# An antibody Fv against acetone carboxylase from Agrococcus casei

The target was acetone carboxylase from Agrococcus casei, in a sequence that may represent just one domain of the enzyme. The site combined a helical stretch rich in acidic residues with neighbouring loops and strands bearing aromatic and basic side chains.

Target sequence: MTMLGFGSTPTYPQCSKTACREEAKWVVNWRNPKIHDADRIKQWAACDDHRDELYDFVAARDFPVSITPFGIEVSEI

Starting antibody Fv: VH: QVQLKESGPGLVAPSQSLSITCTVSGFSITLAIVNWVRQPPEKGLEWLGMIGSSSRTTYNSALKSRLSITKDNSKSQVFLKMNSLQTDDTARYYCAMYVLGIRKTYWGQGTLVTVSA VL: NIMMTQSPSSLAVSAGEKVTMSCKSSQSLYNKDLEVDILAWYQQKPGQSPKLLIYWADVRDSGVPDRFTGSGSGTDFTLTINSVQTEDLAVYYCHQYLDEPTFGGGTKLEIK

Here is the predicted structure of the unmutated complex.
Amino acid sequence: MTMLGFGSTPTYPQCSKTACREEAKWVVNWRNPKIHDADRIKQWAACDDHRDELYDFVAARDFPVSITPFGIEVSEI
Amino acid sequence: QVQLKESGPGLVAPSQSLSITCTVSGFSITLAIVNWVRQPPEKGLEWLGMIGSSSRTTYNSALKSRLSITKDNSKSQVFLKMNSLQTDDTARYYCAMYVLGIRKTYWGQGTLVTVSA
Amino acid sequence: NIMMTQSPSSLAVSAGEKVTMSCKSSQSLYNKDLEVDILAWYQQKPGQSPKLLIYWADVRDSGVPDRFTGSGSGTDFTLTINSVQTEDLAVYYCHQYLDEPTFGGGTKLEIK
Repeated sequence: MTMLGFGSTPTYPQCSKTACREEAKWVVNWRNPKIHDADRIKQWAACDDHRDELYDFVAARDFPVSITPFGIEVSEI
Repeated sequence: QVQLKESGPGLVAPSQSLSITCTVSGFSITLAIVNWVRQPPEKGLEWLGMIGSSSRTTYNSALKSRLSITKDNSKSQVFLKMNSLQTDDTARYYCAMYVLGIRKTYWGQGTLVTVSA
Repeated sequence: NIMMTQSPSSLAVSAGEKVTMSCKSSQSLYNKDLEVDILAWYQQKPGQSPKLLIYWADVRDSGVPDRFTGSGSGTDFTLTINSVQTEDLAVYYCHQYLDEPTFGGGTKLEIK
């Protein structure tokens, strides 16, 4: 936020955690093998503070999951 | 094959602390989610908490102030500590491990902890 | 916390009969992002640790006989055993792990 830019909204990828507005540095890649083929990979963006929480959430609920730095293309997990 | 074994004190006096070790063989706990669950005699199951692959923990909100879960990946051990025990903490304590790579859950046989004056 | 209510608390049937048991949650276990109901069924035989039977409401864990069927969605779930075997004597627990994990009170199955 600048002195002249109180209304400025930064354009950056945002963390997927509910109500979080921090910049995402990571991607939690996961897939739902119950209903989707292995090449349908879902991605949740994550800041440093929420990366492990989002990962554990998906992993603990039986989904295949991985973490990559933001901007990396993922074709399998 | 993957095996979990809980080792605990058996008998604990009220107000004392409980320490239980879950020893895992046959698989690395580095890529695992480990849960702690207890079961009072002839009663149902109660989740206590978990430790994830990154060592992040979450706890049963009603018990959180008394619980600590840690692990040592090199020893394949997960530790449960519970403070300020009372008689209603008497239960069989289980560790259960979800193995991410094979997506399967393994349970130990549990260890009985009796809290008695 | 999400409360889990199981019924009946116990039942007895003859071997070969069909059994159904109910599990109800205090709020929906369906997550729109995950696109499944985060509900599991456990079997606990006398003197043994719990064993996972069903996850995501209706997916059998590996090695579980196909006589065990999970069904339901949202807040209402059912475990069905199509032809009960004598080795099915156990307490059956439903378990939600969408939020802070909780278990139902269990349904005790006895064989006449």

Residues are numbered sequentially along each chain, not by an antibody convention. All structures and binding effects described here were computed, and none was measured.

In the starting model, the heavy chain lay along the target helix, from D52 and E53 to A59 and A60, and reached on to D62 and P64. The light chain met the target's N32–I35 loop, K42, R61, D62 and the aromatic residues W30, F57 and F63. A script chose the substitutions, and each design was built on and compared with the current lead, initially the starting Fv.

## The lysine-bearing face and the helix alanines

Light-chain D33->L left predicted binding essentially unchanged. The aspartate had only grazed target W30 and K42, and the leucine grazed W30 alone. Elsewhere, heavy-chain L31 gained contact with target Y55, while light-chain V36 lost target F63. Position 33 appeared too peripheral for its charge to matter much, and the substitution was not kept.

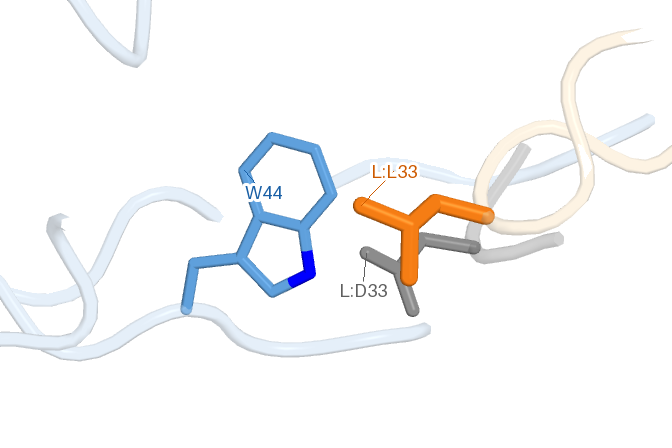
Light-chain D33->L near target W44, with the old side chain in gray, the new one in orange and target residues in blue. Throughout, dashed lines are the polar contacts of just the one model drawn; only those that persist from model to model count as bonds in the text.

The design combining heavy-chain S54->Y with light-chain E35->W and Y97->R was a far poorer predicted binder. In the current lead, S54 rested against target D52, E35 packed on target I35 and paired with K42, and Y97 packed and hydrogen-bonded with target R61 and D62. The new complex could not be modelled reliably. Losing a salt bridge, adding bulk and placing arginine beside target R61 were all plausible liabilities, but their effects could not be separated.

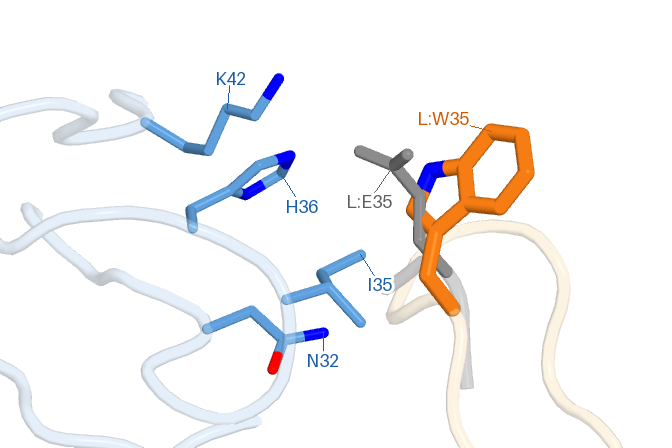
Light-chain E35->W with target N32, I35, H36 and K42.

For light-chain D58->H, the predicted effect was strongly negative. The aspartate had formed a salt bridge with target K34, and with histidine no trustworthy arrangement of the complex emerged. A larger ring with no negative charge may have fitted badly beside the lysine, although this design could not distinguish the loss of aspartate from the arrival of histidine.

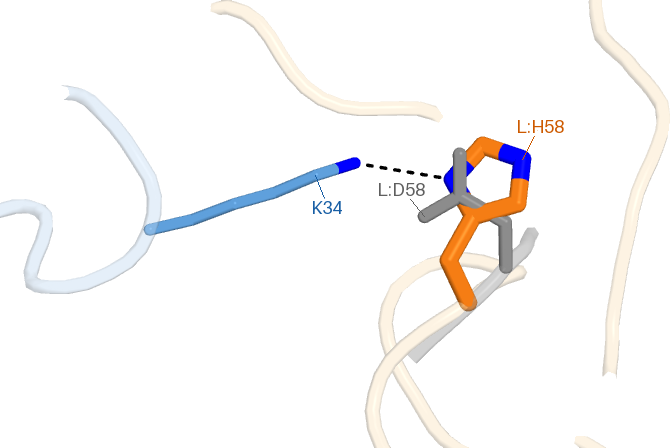
Light-chain D58->H beside target K34.

Heavy-chain I33->D was predicted to impair binding. Isoleucine had covered target A59 and A60, and the aspartate design had no well-defined binding mode. Alanine methyl groups offer a carboxylate nothing in exchange for the water it sheds, so this patch probably preferred a nonpolar partner, particularly with target D56 nearby.

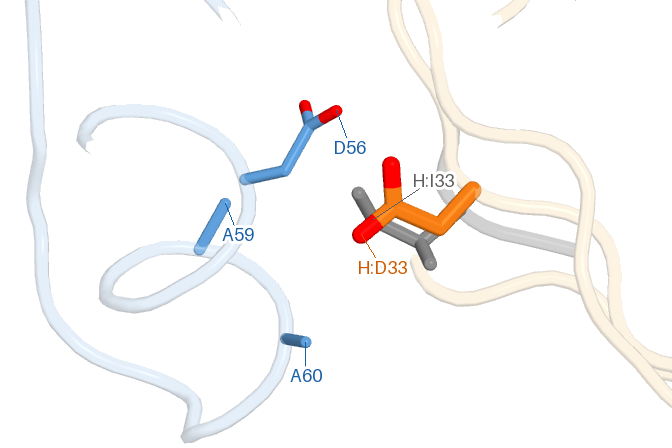
Heavy-chain I33->D with target D56, A59 and A60.

Light-chain W56->A gave a much poorer predicted binder. The tryptophan had packed against target P33, K34, D62 and F63, with hydrogen bonds to K34 through its backbone and to the backbone of R61. Without it, the placement of the Fv became uncertain. The indole seemed to bridge two target loops, a span that a methyl group could not cover. The starting Fv remained the current lead.

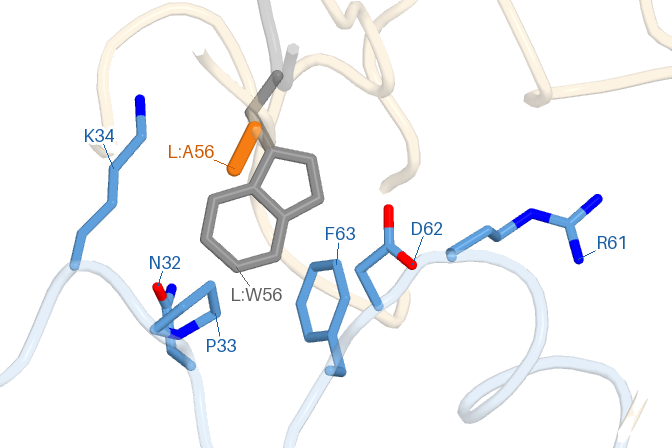
Light-chain W56->A with target N32, P33, K34, R61, D62 and F63.

## The heavy chain along the helix

Heavy-chain L100->V gave a much better predicted binder and became the current lead. Leucine had lightly touched target Y55 and A59; valine did the same and also brushed V65, while heavy-chain Y98 gained packing against target A59. The shorter, beta-branched side chain may have let CDR-H3 settle more comfortably on the helix, though such modest contact changes did not fully explain the size of the effect.

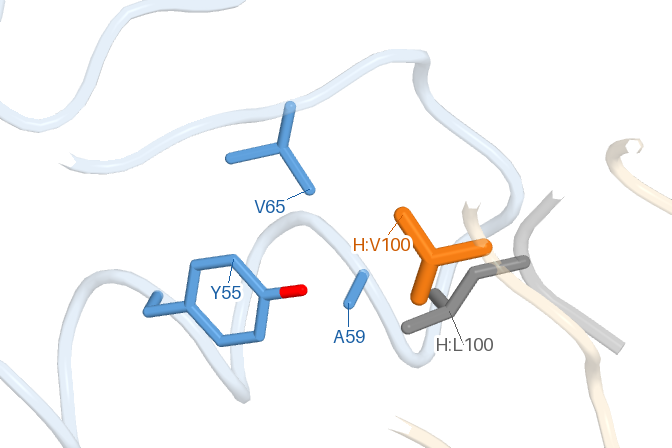
Heavy-chain L100->V with target Y55, A59 and V65.

With heavy-chain R56->Y, Y98->V and V100->A together, the predicted effect was negative. R56 had packed on target D52 and E53 and formed a salt bridge with D56, whereas tyrosine retained only packing on E53. V98 merely skimmed target A59 and D62, losing the tyrosine's packing and its hydrogen bond to the D62 backbone. A100 did pack on target A59. The lost polar interactions could have outweighed that gain, but no single substitution could be blamed.

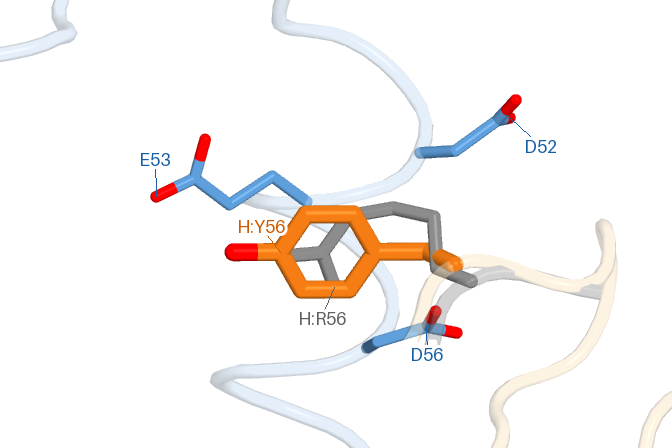
Heavy-chain R56->Y with target D52, E53 and D56.

Heavy-chain G52->D was predicted to impair binding severely. Glycine had sat at the edge of contact with target D56, and the new aspartate pressed against it, bringing like charges together. Heavy-chain R56 lost its salt bridge to that residue, and heavy-chain S53 lost both its backbone hydrogen bond there and its packing on target Y55. Although heavy-chain V100 gained contact with target A59, repulsion and crowding appeared to have disrupted CDR-H2.

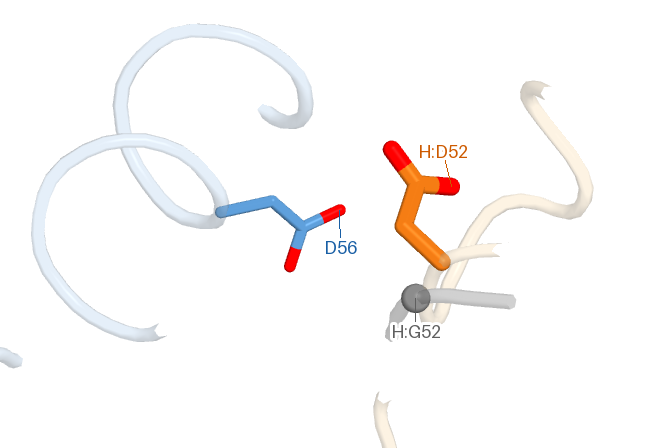
Heavy-chain G52->D beside target D56.

## CDR-L1, CDR-L2 and the aromatic cluster

The predicted effect of light-chain D33->T was neutral. In the current lead the aspartate only brushed target W30 and W44, while threonine packed against W44. That closer contact brought no evident benefit, and the substitution was not carried forward. Together with the leucine design, it suggested a tolerant position at the rim.

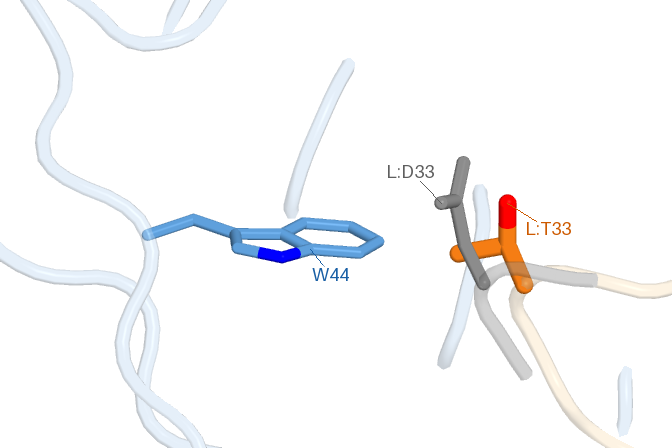
Light-chain D33->T beside target W44.

Light-chain D58->S was likewise a comparable predicted binder and was not retained. Serine replaced the salt bridge to target K34 with a hydrogen bond. Negative charge therefore seemed dispensable here, provided a small polar group could still meet the lysine. The earlier histidine result more likely reflected size or geometry than the missing charge alone.

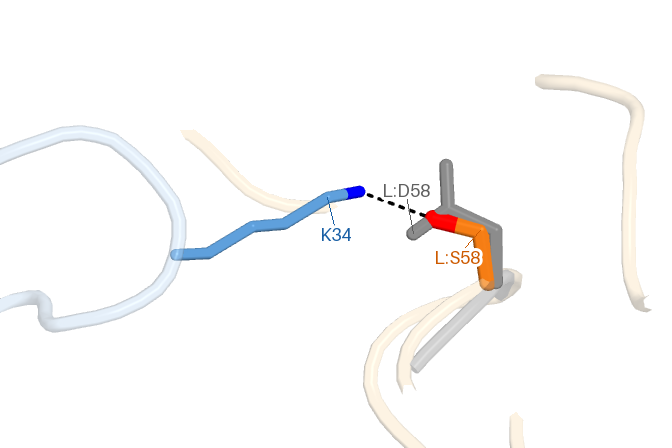
Light-chain D58->S beside target K34.

Light-chain L34->Y had a large negative predicted effect. Leucine had nestled among target W30, W44, F57, R61 and F63. Tyrosine kept the backbone hydrogen bond to target N32 but lost W44 and F57. Light-chain D33 gained a backbone hydrogen bond to target K42, yet heavy-chain R56 lost its salt bridge with target D56 and heavy-chain Y98 its hydrogen bond to target D62. The rigid ring was probably too large for the pocket, with consequences that spread across the interface.

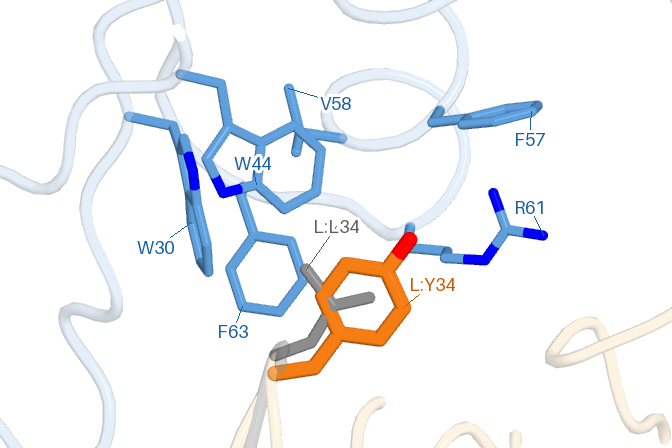
Light-chain L34->Y with target W30, W44, F57, V58, R61 and F63.

The light-chain E35->D design was a poorer predicted binder. Aspartate still packed on target I35, but the salt bridge with K42 disappeared, and neighbouring light-chain V36 lost contact with target K34. Since the charge was unchanged, the likely cause was reach: a side chain shorter by one methylene no longer met the lysine.

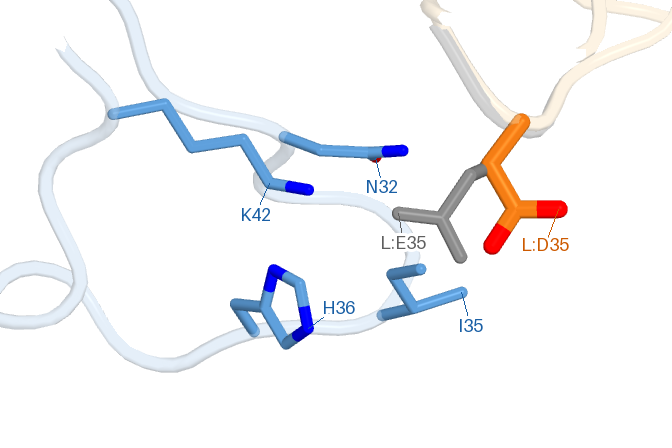
Light-chain E35->D with target N32, I35, H36 and K42.

Light-chain K32->S made no appreciable difference to predicted binding. Neither side chain held a persistent contact with the target, and the loss of packing between heavy-chain S53 and target Y55 had no evident cost. The current lead still differed from the start only by heavy-chain L100->V.

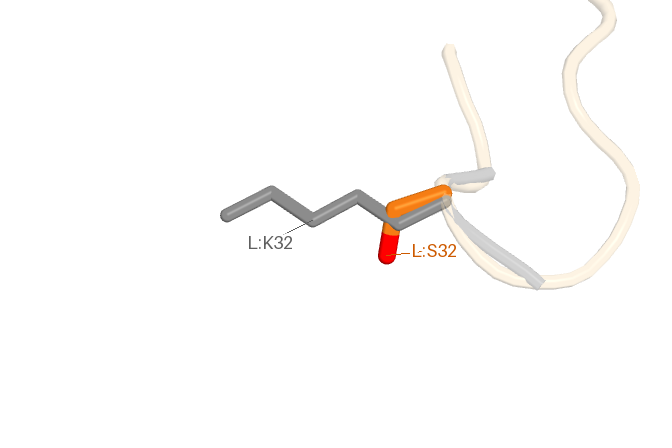
Light-chain K32->S, with no target residue close enough to be drawn.

## The acidic patch and the surroundings of target R61

Heavy-chain R56->H was predicted to impair binding. Arginine had lain across target D52 and E53 and paired with D56, while histidine made only glancing contact with D56. Histidine is shorter and usually uncharged at neutral pH. As the tyrosine-containing design had also suggested, this acidic patch seemed to favor a long, positively charged side chain.

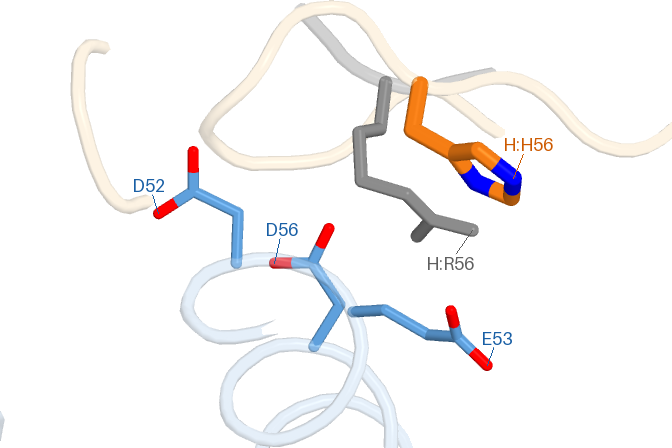
Heavy-chain R56->H with target D52, E53 and D56.

For light-chain L98->Y, the predicted effect was positive, and this design became the current lead. Both residues hydrogen-bonded to target R61 through their backbone, and no new side-chain contact appeared. The contacts therefore left the improvement unexplained, although tyrosine may have supported the conformation of CDR-L3.

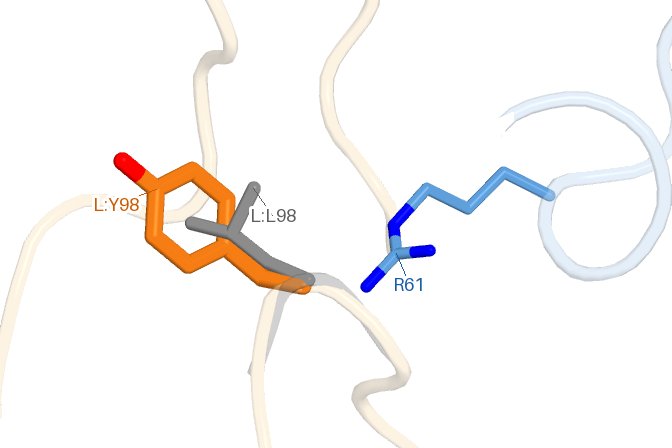
Light-chain L98->Y near target R61.

Combining heavy-chain L31->I with light-chain N31->H and D58->K produced a far poorer predicted binder. Heavy-chain I31 lost the leucine's packing on target Y55, while light-chain H31 packed on F57, which asparagine had only brushed. Light-chain K58 gave up the salt bridge with target K34 and found no lasting partner. Heavy-chain I33 and S53 also lost their contacts with target D56. Repulsion between the lysines was a reasonable suspect, but it was not tested alone.

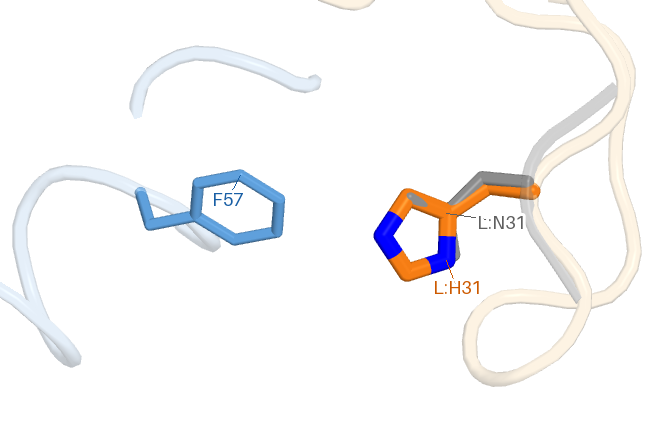
Light-chain N31->H beside target F57.

Light-chain W56->R was predicted to impair binding sharply. The tryptophan's packing and hydrogen bonds between the target's P33–K34 and R61–F63 segments gave way to a complex with no dependable geometry. Arginine is large but lacks the broad nonpolar face of an indole, and it would bring positive charge near target K34 and R61. Taken with the alanine design, this suggested that shape and aromatic surface mattered, beyond size alone.

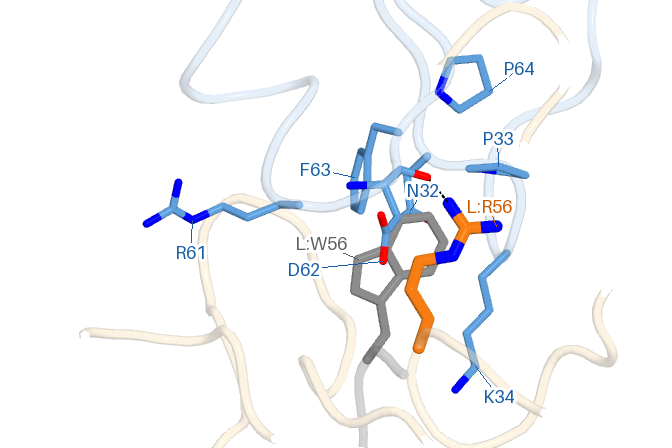
Light-chain W56->R with target N32, P33, K34, R61, D62, F63 and P64.

Heavy-chain A32->G and G101->S, together with light-chain P101->R, were predicted to improve binding, and all three were kept. Neither heavy-chain position engaged the target consistently before or after. Light-chain R101 formed a hydrogen bond to the backbone of target A60, where proline had made no lasting contact. Heavy-chain V100 gained packing on target A59, while heavy-chain I33 and S53 lost their contacts with target D56. Arginine suits an exposed carbonyl near a helix end, but the gain could only be assigned to the combination.

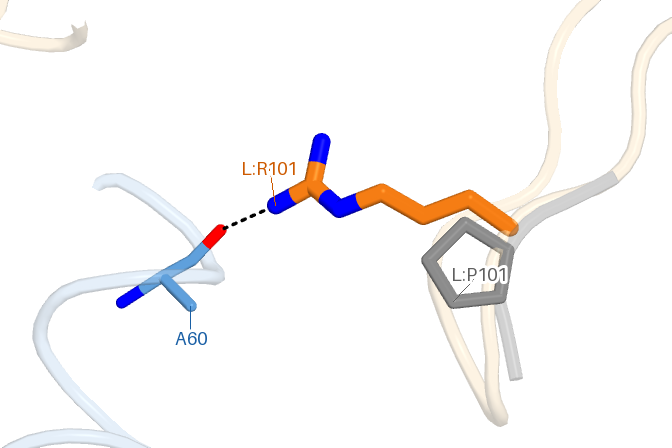
Light-chain P101->R beside target A60.

## What the target wants from a binder

The best design overall carried heavy-chain A32->G, L100->V and G101->S with light-chain L98->Y and P101->R. It was a far better predicted binder than the starting Fv, and its interface was modelled with confidence.

Final sequence: VH: QVQLKESGPGLVAPSQSLSITCTVSGFSITLGIVNWVRQPPEKGLEWLGMIGSSSRTTYNSALKSRLSITKDNSKSQVFLKMNSLQTDDTARYYCAMYVVSIRKTYWGQGTLVTVSA VL: NIMMTQSPSSLAVSAGEKVTMSCKSSQSLYNKDLEVDILAWYQQKPGQSPKLLIYWADVRDSGVPDRFTGSGSGTDFTLTINSVQTEDLAVYYCHQYYDERTFGGGTKLEIK

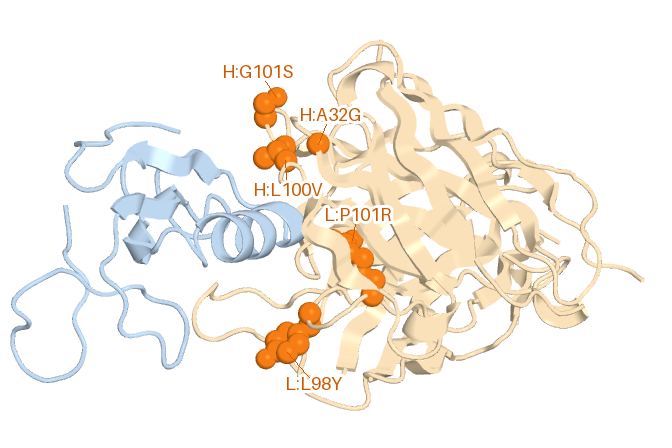
The whole final complex, with the target in pale blue, the binder in pale orange and side chains that differ from the start as orange spheres.

On the light chain, the predictions favored tryptophan at 56 to bridge the target loops, leucine at 34 in the aromatic pocket, and glutamate at 35 to reach target K42. Light-chain 58 accepted aspartate or serine opposite target K34, while 32 and 33 tolerated the changes tried. Light-chain Y97 and Y98 engaged target R61, with tyrosine preferred over leucine at 98; R101 reached target A60, though its contribution was never isolated.

On the heavy chain, the predictions favored nonpolar side chains over target A59 and A60, with isoleucine at 33 and valine rather than leucine at 100. They also favored arginine at 56 against the acidic patch, where its salt-bridge partner in the final model was target E53 rather than D56.

The predictions argued against acidic residues at heavy-chain 33 or 52, and against losing the long positive side chain at heavy-chain 56. On the light chain, they disfavored tyrosine at 34, a shorter acid at 35, alanine or arginine at 56, and histidine, and possibly lysine, at 58.